The target is a polyketide cyclase/dehydrase from Bacteroidota.

Target sequence: MKVINPNAPVKCSKSITINTDSKTVWAILTNINHRANWQKEISQPKLHGELKPETTFDWKISGAKIYSTLHTVKPNSQFGWIGKTFGMFAIHNWTLTEVDGKTTIQVEESMSGLLASLFKKNFNKSLEKGMQQWLYLLKQECEK

Starting minibinder: NPYAFLNRLIQRRFDTKGITEPANKAIVRAGFRALMGEFMPKFDAGVSEETDREFDASLRRTVAEIKRQVAERAQ

Modelled complex:
């Protein structure tokens, strides 16, 4: 799996435990075309091919289009991509671990580039809040 | 409303730096509005090394000009 940038000006790592199996969590997490169902700030999600490494996808967050490429797709276990928008480069890594019918998700993200460096305090705060909200909404979607 | 997320981040950054005077806030807002107005359409058309370099250069100039104008008013 591609490693997040440890020297990036913007970084966040969080985890949550979801009360269902990893296959269910995987199906919801990786369904890029329907991601707006649980992550409402995303619009126009589009996966350009099969769910595998090197497949691209894009979506918009608050009007900014983000161009992404999958780097890791290991079913029920590891899901990762790189995302690019003007002035920023992001690495997203998701790891799923199932114990006793429950799934723990670990997510980490780094953001680098000139825009990330200039606004690092604001981006760190936004990423912290956003990642906490994403994980909560994913948990709710999975436990319906 | 395609620039809403970045506009919110820009506003929060300058609030946290203590740039509170309305005229200084207007200088910041105008600089970043011009930058985003130029580059959001270019980015919506695609990401390239050339567009990234152009944006980085323009962002550096925008920040430098904002700093210059704010410092000028403080004299």
């Amino acid at each position: 799996m591609k490693v997040i940038n440890p020297n990036a000006p913007v970084k966040c790592s969080k985890s949550i435990t979801i009360n269902t199996d990893s296959k269910t969590v995987w199906a919801i997490l990786t369904n890029i075309n329907h991601r707006a169902n649980w992550q409402k700030e995303i619009s126009q999600p589009k996966l350009h091919g099969e769910l595998k490494p090197e497949t691209t996808f894009d979506w918009k967050i608050s009007g900014a289009k983000i161009y992404s490429t999958l780097h890791t797709v290991k079913p029920n276990s590891q899901f990762g991509w790189i995302g690019k928008t003007f002035g920023m480069f992001a690495i997203h890594n998701w790891t799923l671990t199932e114990v006793d019918g429950k799934t723990t998700i670990q997510v980490e993200e780094s953001m680098s580039g000139l825009l990330a460096s200039l606004f690092k305090k604001n981006f760190n705060k936004s990423l912290e809040k956003g990642m906490q909200q994403w994980l909560y909404l994913l948990k709710q979607e999975c436990e319906k | 409303n395609p620039y809403a997320f970045l506009n919110r981040l820009i506003q929060r950054r300058f609030d946290t730096k203590g740039i509170t005077e309305p005229a200084n806030k207007a200088i910041v807002r105008a600089g970043f509005r011009a930058l985003m107005g130029e580059f959001m359409p270019k980015f919506d058309a695609g990401v390239s090394e050339e567009t990234d370099r152009e944006f980085d250069a323009s962002l550096r100039r925008t920040v430098a000009e904002i700093k210059r104008q704010v410092a000028e008013r403080a004299q």

All structures and outcomes here are computed predictions, and none has been confirmed by experiment.

## Variant 1: F43->Y

F43, in the binder's second helix, rests against the target's F86 and makes a backbone hydrogen bond to the target's Y67. Applied to the starting design, F43->Y strongly favors predicted binding.

Tyrosine keeps both contacts, adds packing against the target's T85 and hydrogen bonds to the backbone of its G87. Elsewhere, the binder's F14, G46 and D52 pick up contacts with the target's F119, Y67 and G87, respectively. The likely advantage is that tyrosine preserves the aromatic ring while offering a hydroxyl to the backbone of a target loop. This variant becomes the working design.

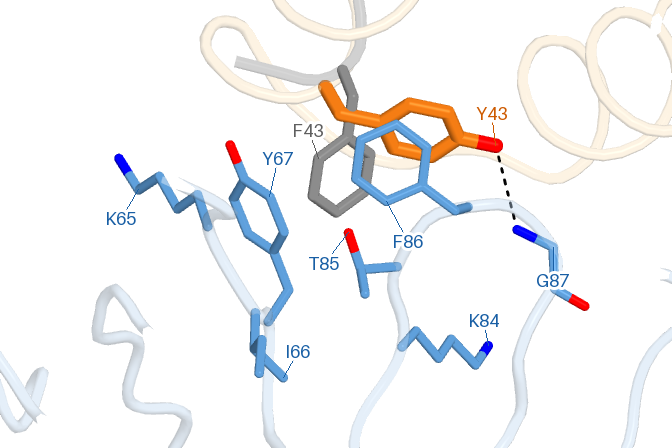
F43->Y beside the target's Y67, T85, F86 and G87, with the old side chain in gray, the new one in orange and target residues in blue. Throughout, dashed lines are the polar contacts of just the one model drawn; some don't hold up in repeat predictions, and the text doesn't count them.

## Variant 2: M36->F

M36, also in the binder's helix 2, lies against the target's F86. The way I see it, M36->F is a large loss for predicted binding.

The variant has no reliable modelled placement on the target, so there are no new contacts to inspect. Perhaps a rigid ring cannot fit where flexible methionine does. M36 stays.

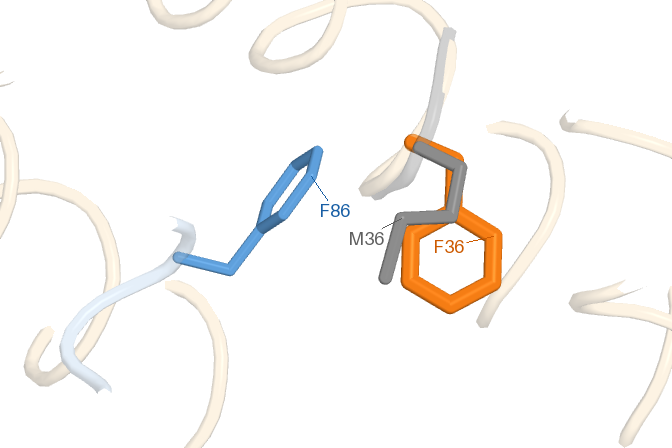
M36->F near the target's F86, overlaid on the working design's pose.

## Variant 3: F39->V

The binder's F39, in helix 2, only grazes the target's F86. F39->V yields a binder predicted to grip the target far less firmly than the working design does.

No convincing complex emerges, which such a marginal contact hardly explains. The ring may support the binder's own fold, and valine is both smaller and less comfortable in a helix. F39 is kept.

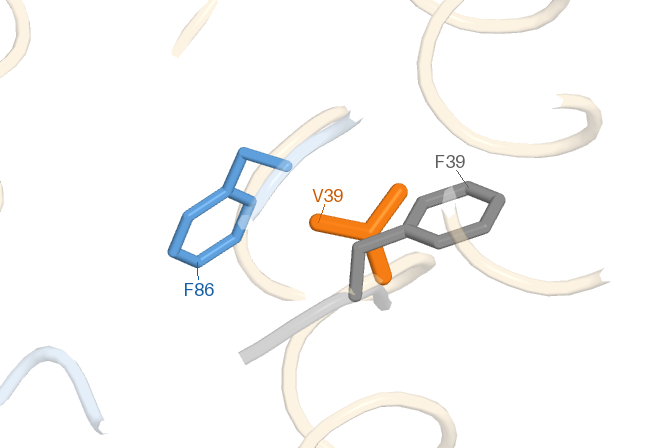
F39->V and the target's F86, overlaid on the working design's pose.

## Variant 4: Y43->M

Let's talk about Y43->M, which replaces the binder's tyrosine touching the target's Y67, T85, F86 and G87. It hurts predicted binding.

Methionine retains the backbone bond to the target's Y67 and packs against its A64, K65 and F86, but the bond to G87 is gone. The target's F86 also trades the binder's M36 and M40 for F39 and K42. This suggests that tyrosine's ring and hydroxyl help seat helix 2, and Y43 remains.

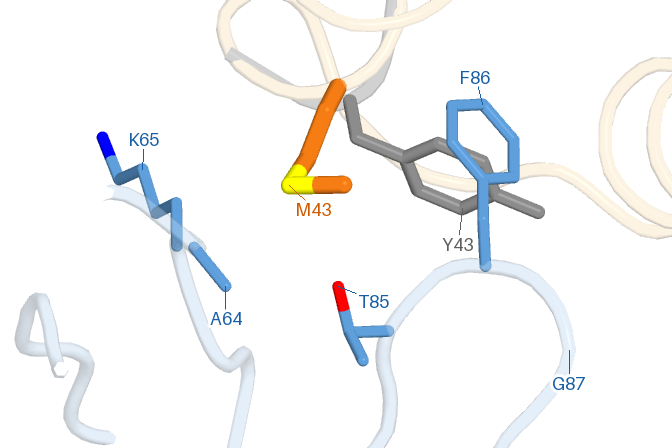
Y43->M among the target's A64, K65, T85, F86 and G87.

## Variant 5: R60->T

R60, in the binder's helix 3, leans on the target's L114. Applied to the working design, R60->T heavily disfavors binding in the prediction.

The binder's position becomes uncertain. Arginine's long stem can lie along a leucine, whereas short, branched threonine may fall short or unsettle the helix. The mutation is dropped.

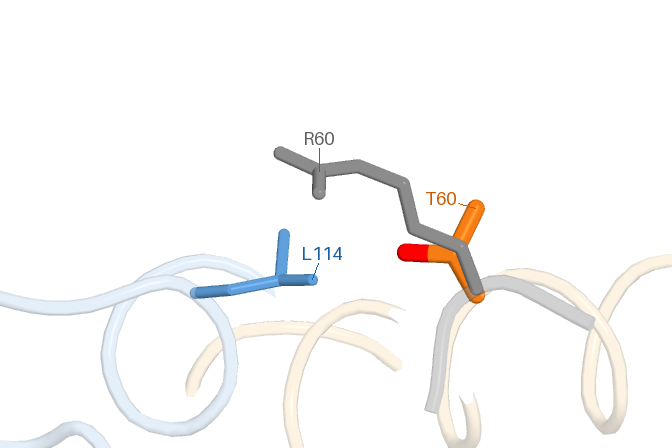
R60->T beside the target's L114, overlaid on the working design's pose.

## Variant 6: G46->S

G46 sits in the binder's loop between helices 2 and 3, making a backbone hydrogen bond to the target's Y67. As I read the prediction, G46->S is a major loss for binding.

There is no dependable bound structure. Glycine can adopt backbone angles that other residues find costly, and this turn may need them. The working design keeps G46.

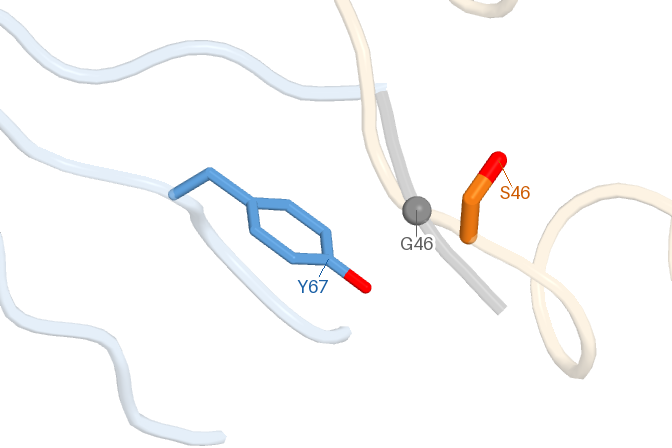
G46->S next to the target's Y67, overlaid on the working design's pose.

## Variant 7: M40->Y

M40 is another of the binder's helix 2 residues in contact with the target's F86. M40->Y yields a binder expected to hold on much less firmly than the working design.

The prediction cannot place this variant with confidence. A bulky ring might crowd the packing, though no contacts are available to confirm that. M40 stays.

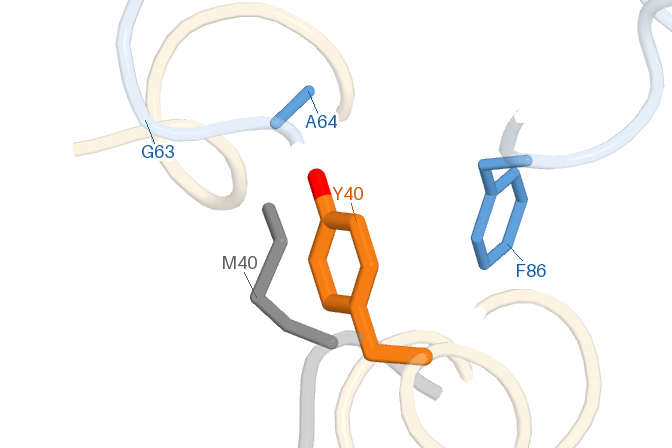
M40->Y with the target's G63, A64 and F86.

## Variant 8: L59->W

Consider L59->W, where the binder's helix 3 leucine nestles among the target's L114, L115 and L118. It badly hurts predicted binding.

No trustworthy arrangement of the pair results. Leucine suits this greasy helical surface, and tryptophan is probably too large for the same space. L59 is retained.

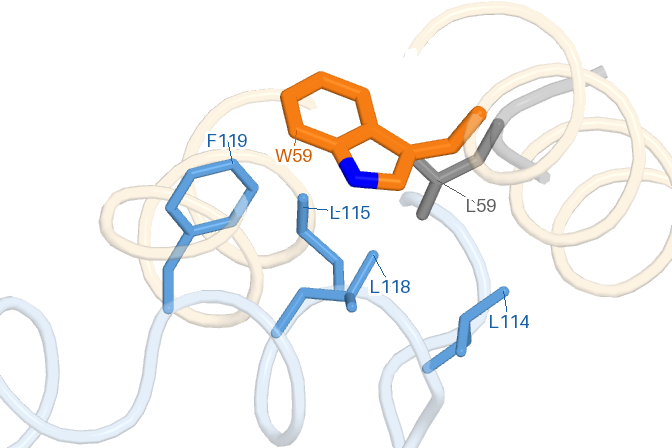
L59->W against the target's L114, L115, L118 and F119, overlaid on the working design's pose.

## Variant 9: A45->V

A45, at the end of the binder's helix 2, just brushes the target's Y67. In the working design, A45->V sharply disfavors modelled binding.

The docking is left unresolved, and the faint original contact does not explain why. Valine's branching might disturb the adjoining turn. Alanine stays.

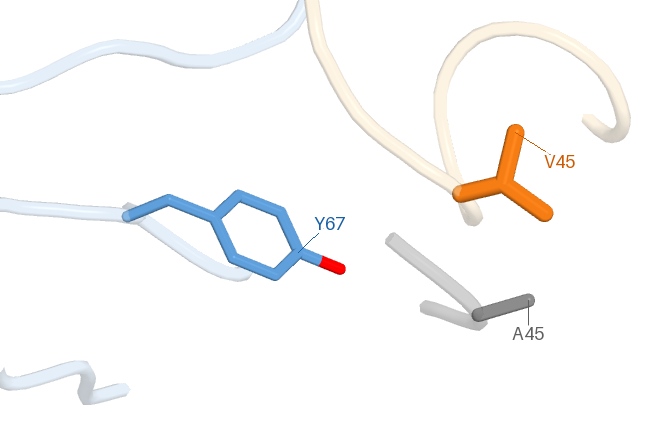
A45->V beside the target's Y67.

## Variant 10: R13->A

R13, in the binder's helix 1, hydrogen bonds to the backbone of the target's L118 and touches its F119. To my eye, R13->A is a gain for predicted binding.

Alanine gives up the hydrogen bond but still meets the target's F119. The binder's L9 now reaches the target's L115 and F119, and the binder's T16 bonds to the target's N122, although the binder's F14 loses its contact. A small side chain plausibly lets helix 1 settle better on this largely hydrophobic patch. R13->A joins the working design.

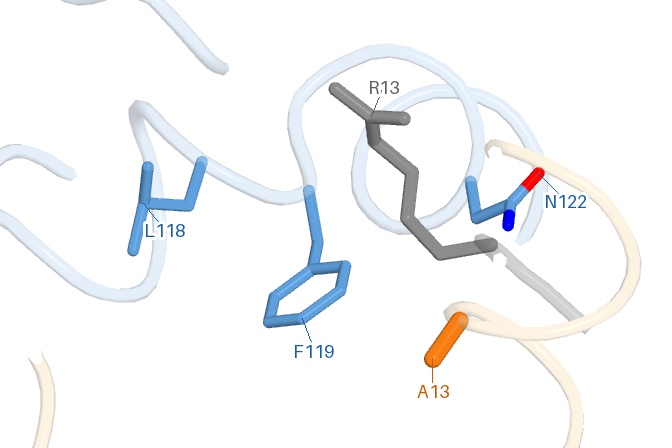
R13->A near the target's L118, F119 and N122.

## Variant 11: F55->K

From helix 3, the binder's F55 spans the target's F86 and L115. F55->K yields a binder whose computed grip is far weaker than the working design's.

No credible binding mode appears. Lysine would remove a ring and put a charge between hydrophobic side chains, a likely source of the penalty. F55 is kept.

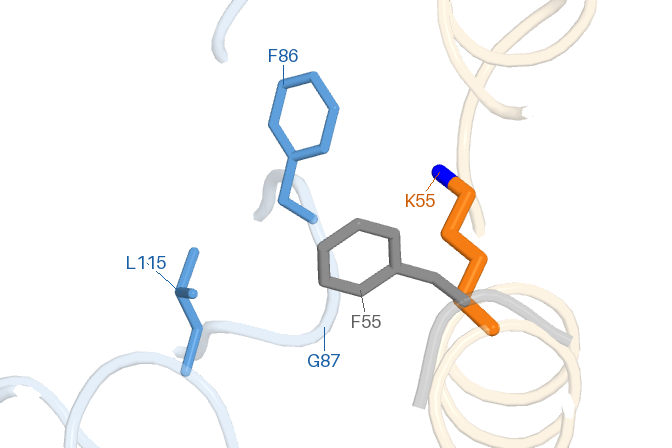
F55->K with the target's F86, G87 and L115, overlaid on the working design's pose.

## Variant 12: R12->A

Let's look at R12->A. This arginine in the binder's helix 1 lies against the target's N122 and F123, with a backbone hydrogen bond to N122 and a further bond to the target's S126. The mutation helps predicted binding.

Alanine packs against the target's F119 and N122. The binder's D15 gains a contact with that asparagine, while its T16 loses the bond there and its L9 leaves the target's F119. Arginine's hydrogen bonds may not repay the cost of confining a long, charged side chain. R12->A is carried forward.

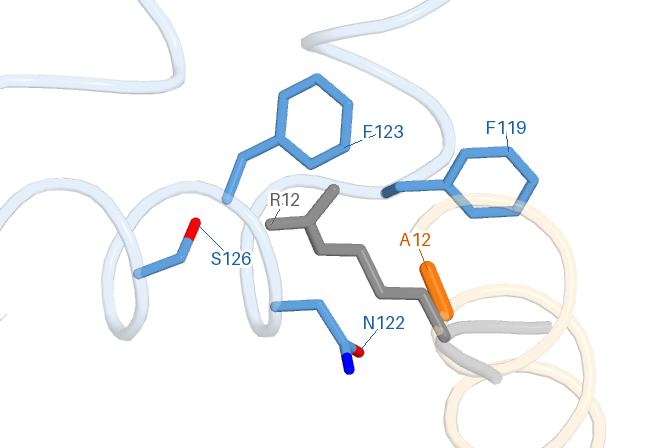
R12->A facing the target's F119, N122, F123 and S126.

## Variant 13: D52->N

D52, in the binder's helix 3, touches the target's G87 and hydrogen bonds to its backbone. Applied to the working design, D52->N is predicted to be binding-neutral.

Asparagine makes the same contacts, suggesting that the negative charge is dispensable. The working design keeps D52.

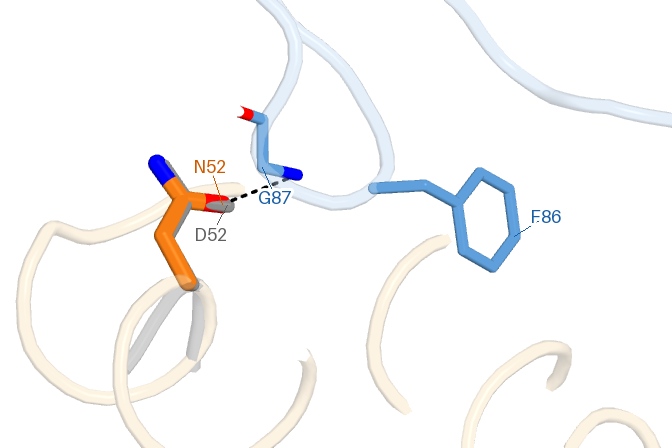
D52->N beside the target's F86 and G87.

## Variant 14: M40->Y with R12->A/R13->A

The binder's M40 still rests on the target's F86, now in a design carrying both new alanines. The way I see it, M40->Y is a non-event for predicted binding here.

Tyrosine keeps that contact, and the binder's F39 and L9 gain packing on the target's F86 and F119, respectively. The same mutation is very costly in variant 7, so a better seated helix 1 may make the interface more forgiving. It is not adopted.

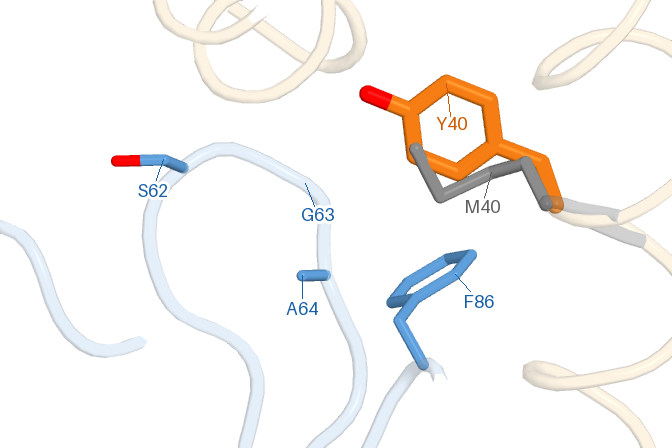
M40->Y near the target's S62, G63, A64 and F86.

## Variant 15: F5->S

F5, early in the binder's helix 1, contacts the target's S62, A64 and F86, and bonds backbone to backbone with S62. F5->S yields a binder predicted to grip less firmly than the working design.

Serine hydrogen bonds to the target's S62 but loses the ring's packing. Contacts shift along the helix too, with the binder's L9 leaving the target's L115. The ring probably anchors this end of the binder between target loops, so F5 stays.

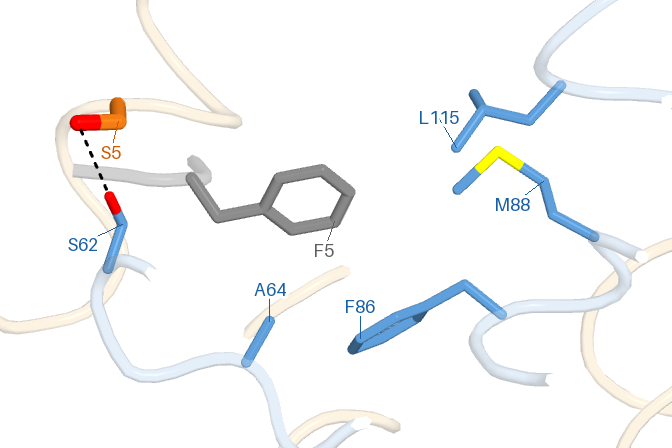
F5->S among the target's S62, A64, F86, M88 and L115.

## Variant 16: R60->E

Now take R60->E, at the binder position that leans on the target's L114. It leaves predicted binding essentially unchanged.

Glutamate makes the same contact despite its opposite charge. Together with the threonine result, this points to a need for a long, helix-friendly side chain, though threonine's earlier background limits the comparison. R60 remains.

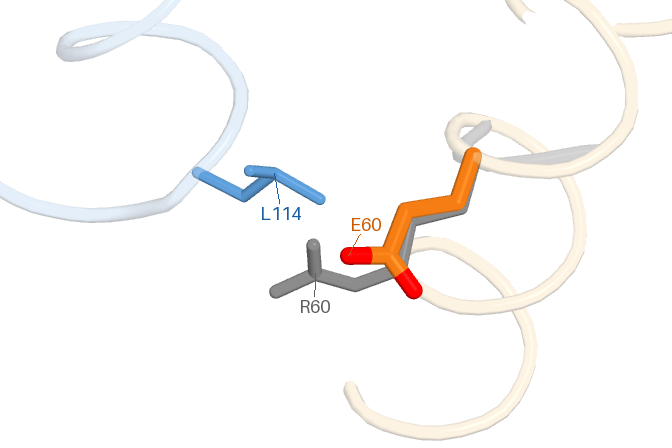
R60->E next to the target's L114.

## Variant 17: L9->M

L9, in the binder's helix 1, touches the target's L115 and F123. Introduced into the working design, L9->M is neutral for computed binding.

Methionine holds on to the target's L115 and lets go of F123. A similarly sized hydrophobic residue seems sufficient, and L9 stays.

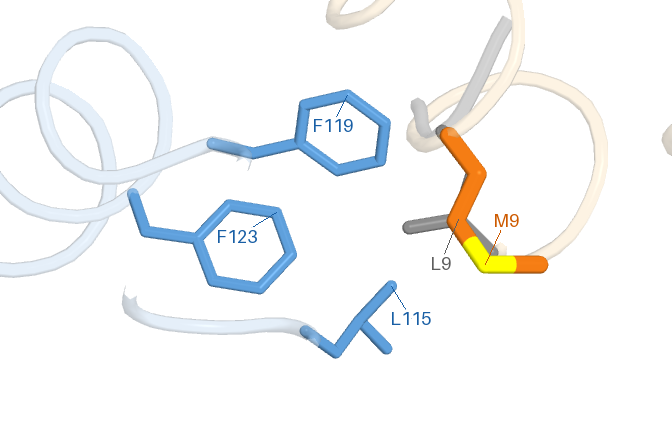
L9->M with the target's L115, F119 and F123.

## Variant 18: V47->F

V47, in the binder's loop after helix 2, sits against the target's Y67. I read V47->F as making no real difference to predicted binding.

Phenylalanine reaches both Y67 and K84 on the target, and the binder's E49 forms a salt bridge with that lysine. However, the binder's D44 loses its backbone bond to the target's Y67, and the binder's Y43 switches its bond from the target's G87 to F86. Gains and losses may cancel. V47 is retained.

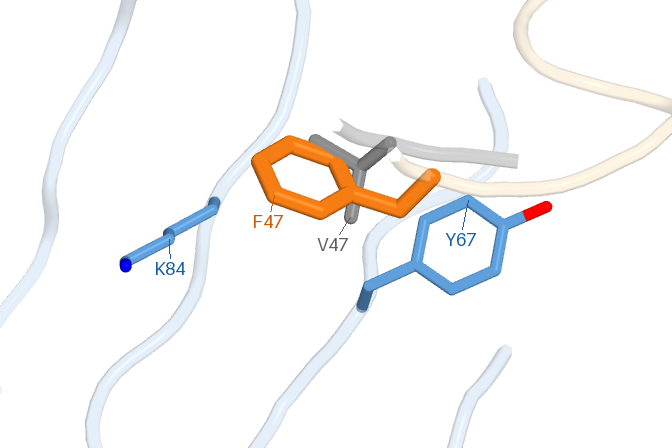
V47->F beside the target's Y67 and K84.

## Variant 19: D52->Q

This mutation lengthens the binder side chain that bonds to the backbone of the target's G87. D52->Q yields a binder expected to grip about as firmly as the working design.

Glutamine bonds to the backbone of the target's F86, G87 and M88, and the binder's E49 pairs with the target's K84. The extra polar contacts bring no clear benefit, perhaps because they only replace bonds to water. D52 stays.

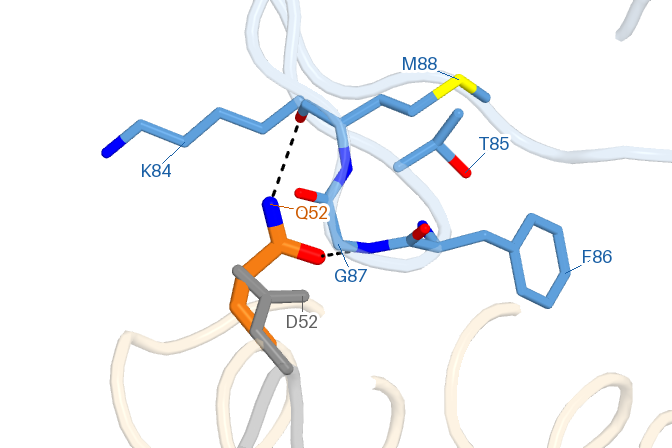
D52->Q along the target's K84, T85, F86, G87 and M88.

## What this target wants

The best design overall carries R12->A/R13->A/F43->Y. It ranks far above the start in predicted binding, and its interface is modelled with confidence.

Final sequence: NPYAFLNRLIQAAFDTKGITEPANKAIVRAGFRALMGEFMPKYDAGVSEETDREFDASLRRTVAEIKRQVAERAQ

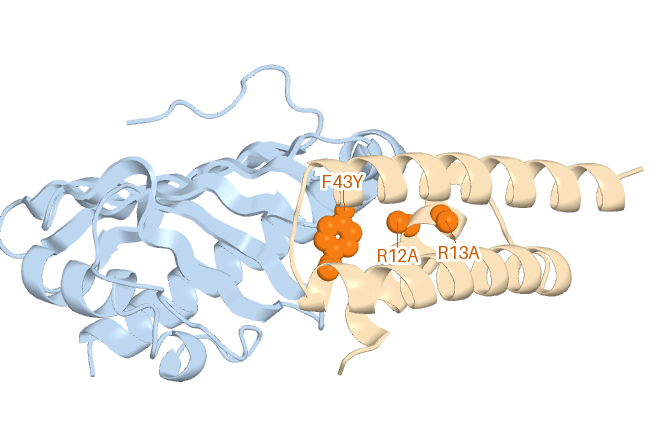
The whole final complex, with the target in pale blue, the binder in pale orange and the side chains that differ from the start as orange spheres.

The predictions favor a hydrophobic collar around the target's F86, built from the binder's F5, M36, M40, Y43 and F55. Tyrosine is the best residue tried at 43, likely because it both packs and bonds to the backbone of the target's G87. Rings are preferred to the polar replacements tried at 5 and 55, and methionine to phenylalanine at 36. Position 40 accepts tyrosine only in the later background.

Against the target's helical patch of L114, L115, L118, F119 and F123, the predictions favor leucine at binder position 59, leucine or methionine at 9, and alanine over arginine at 12 and 13. Charge appears to matter little at binder positions 52 and 60: aspartate, asparagine and glutamine all serve at the former, and arginine or glutamate at the latter.

The changes to avoid in the binder, according to these predictions, are tryptophan at 59, lysine at 55, threonine at 60 and valine at 39, even though F39 scarcely meets the target. Where the binder's backbone turns past the target's Y67, they favor keeping A45 and G46 small.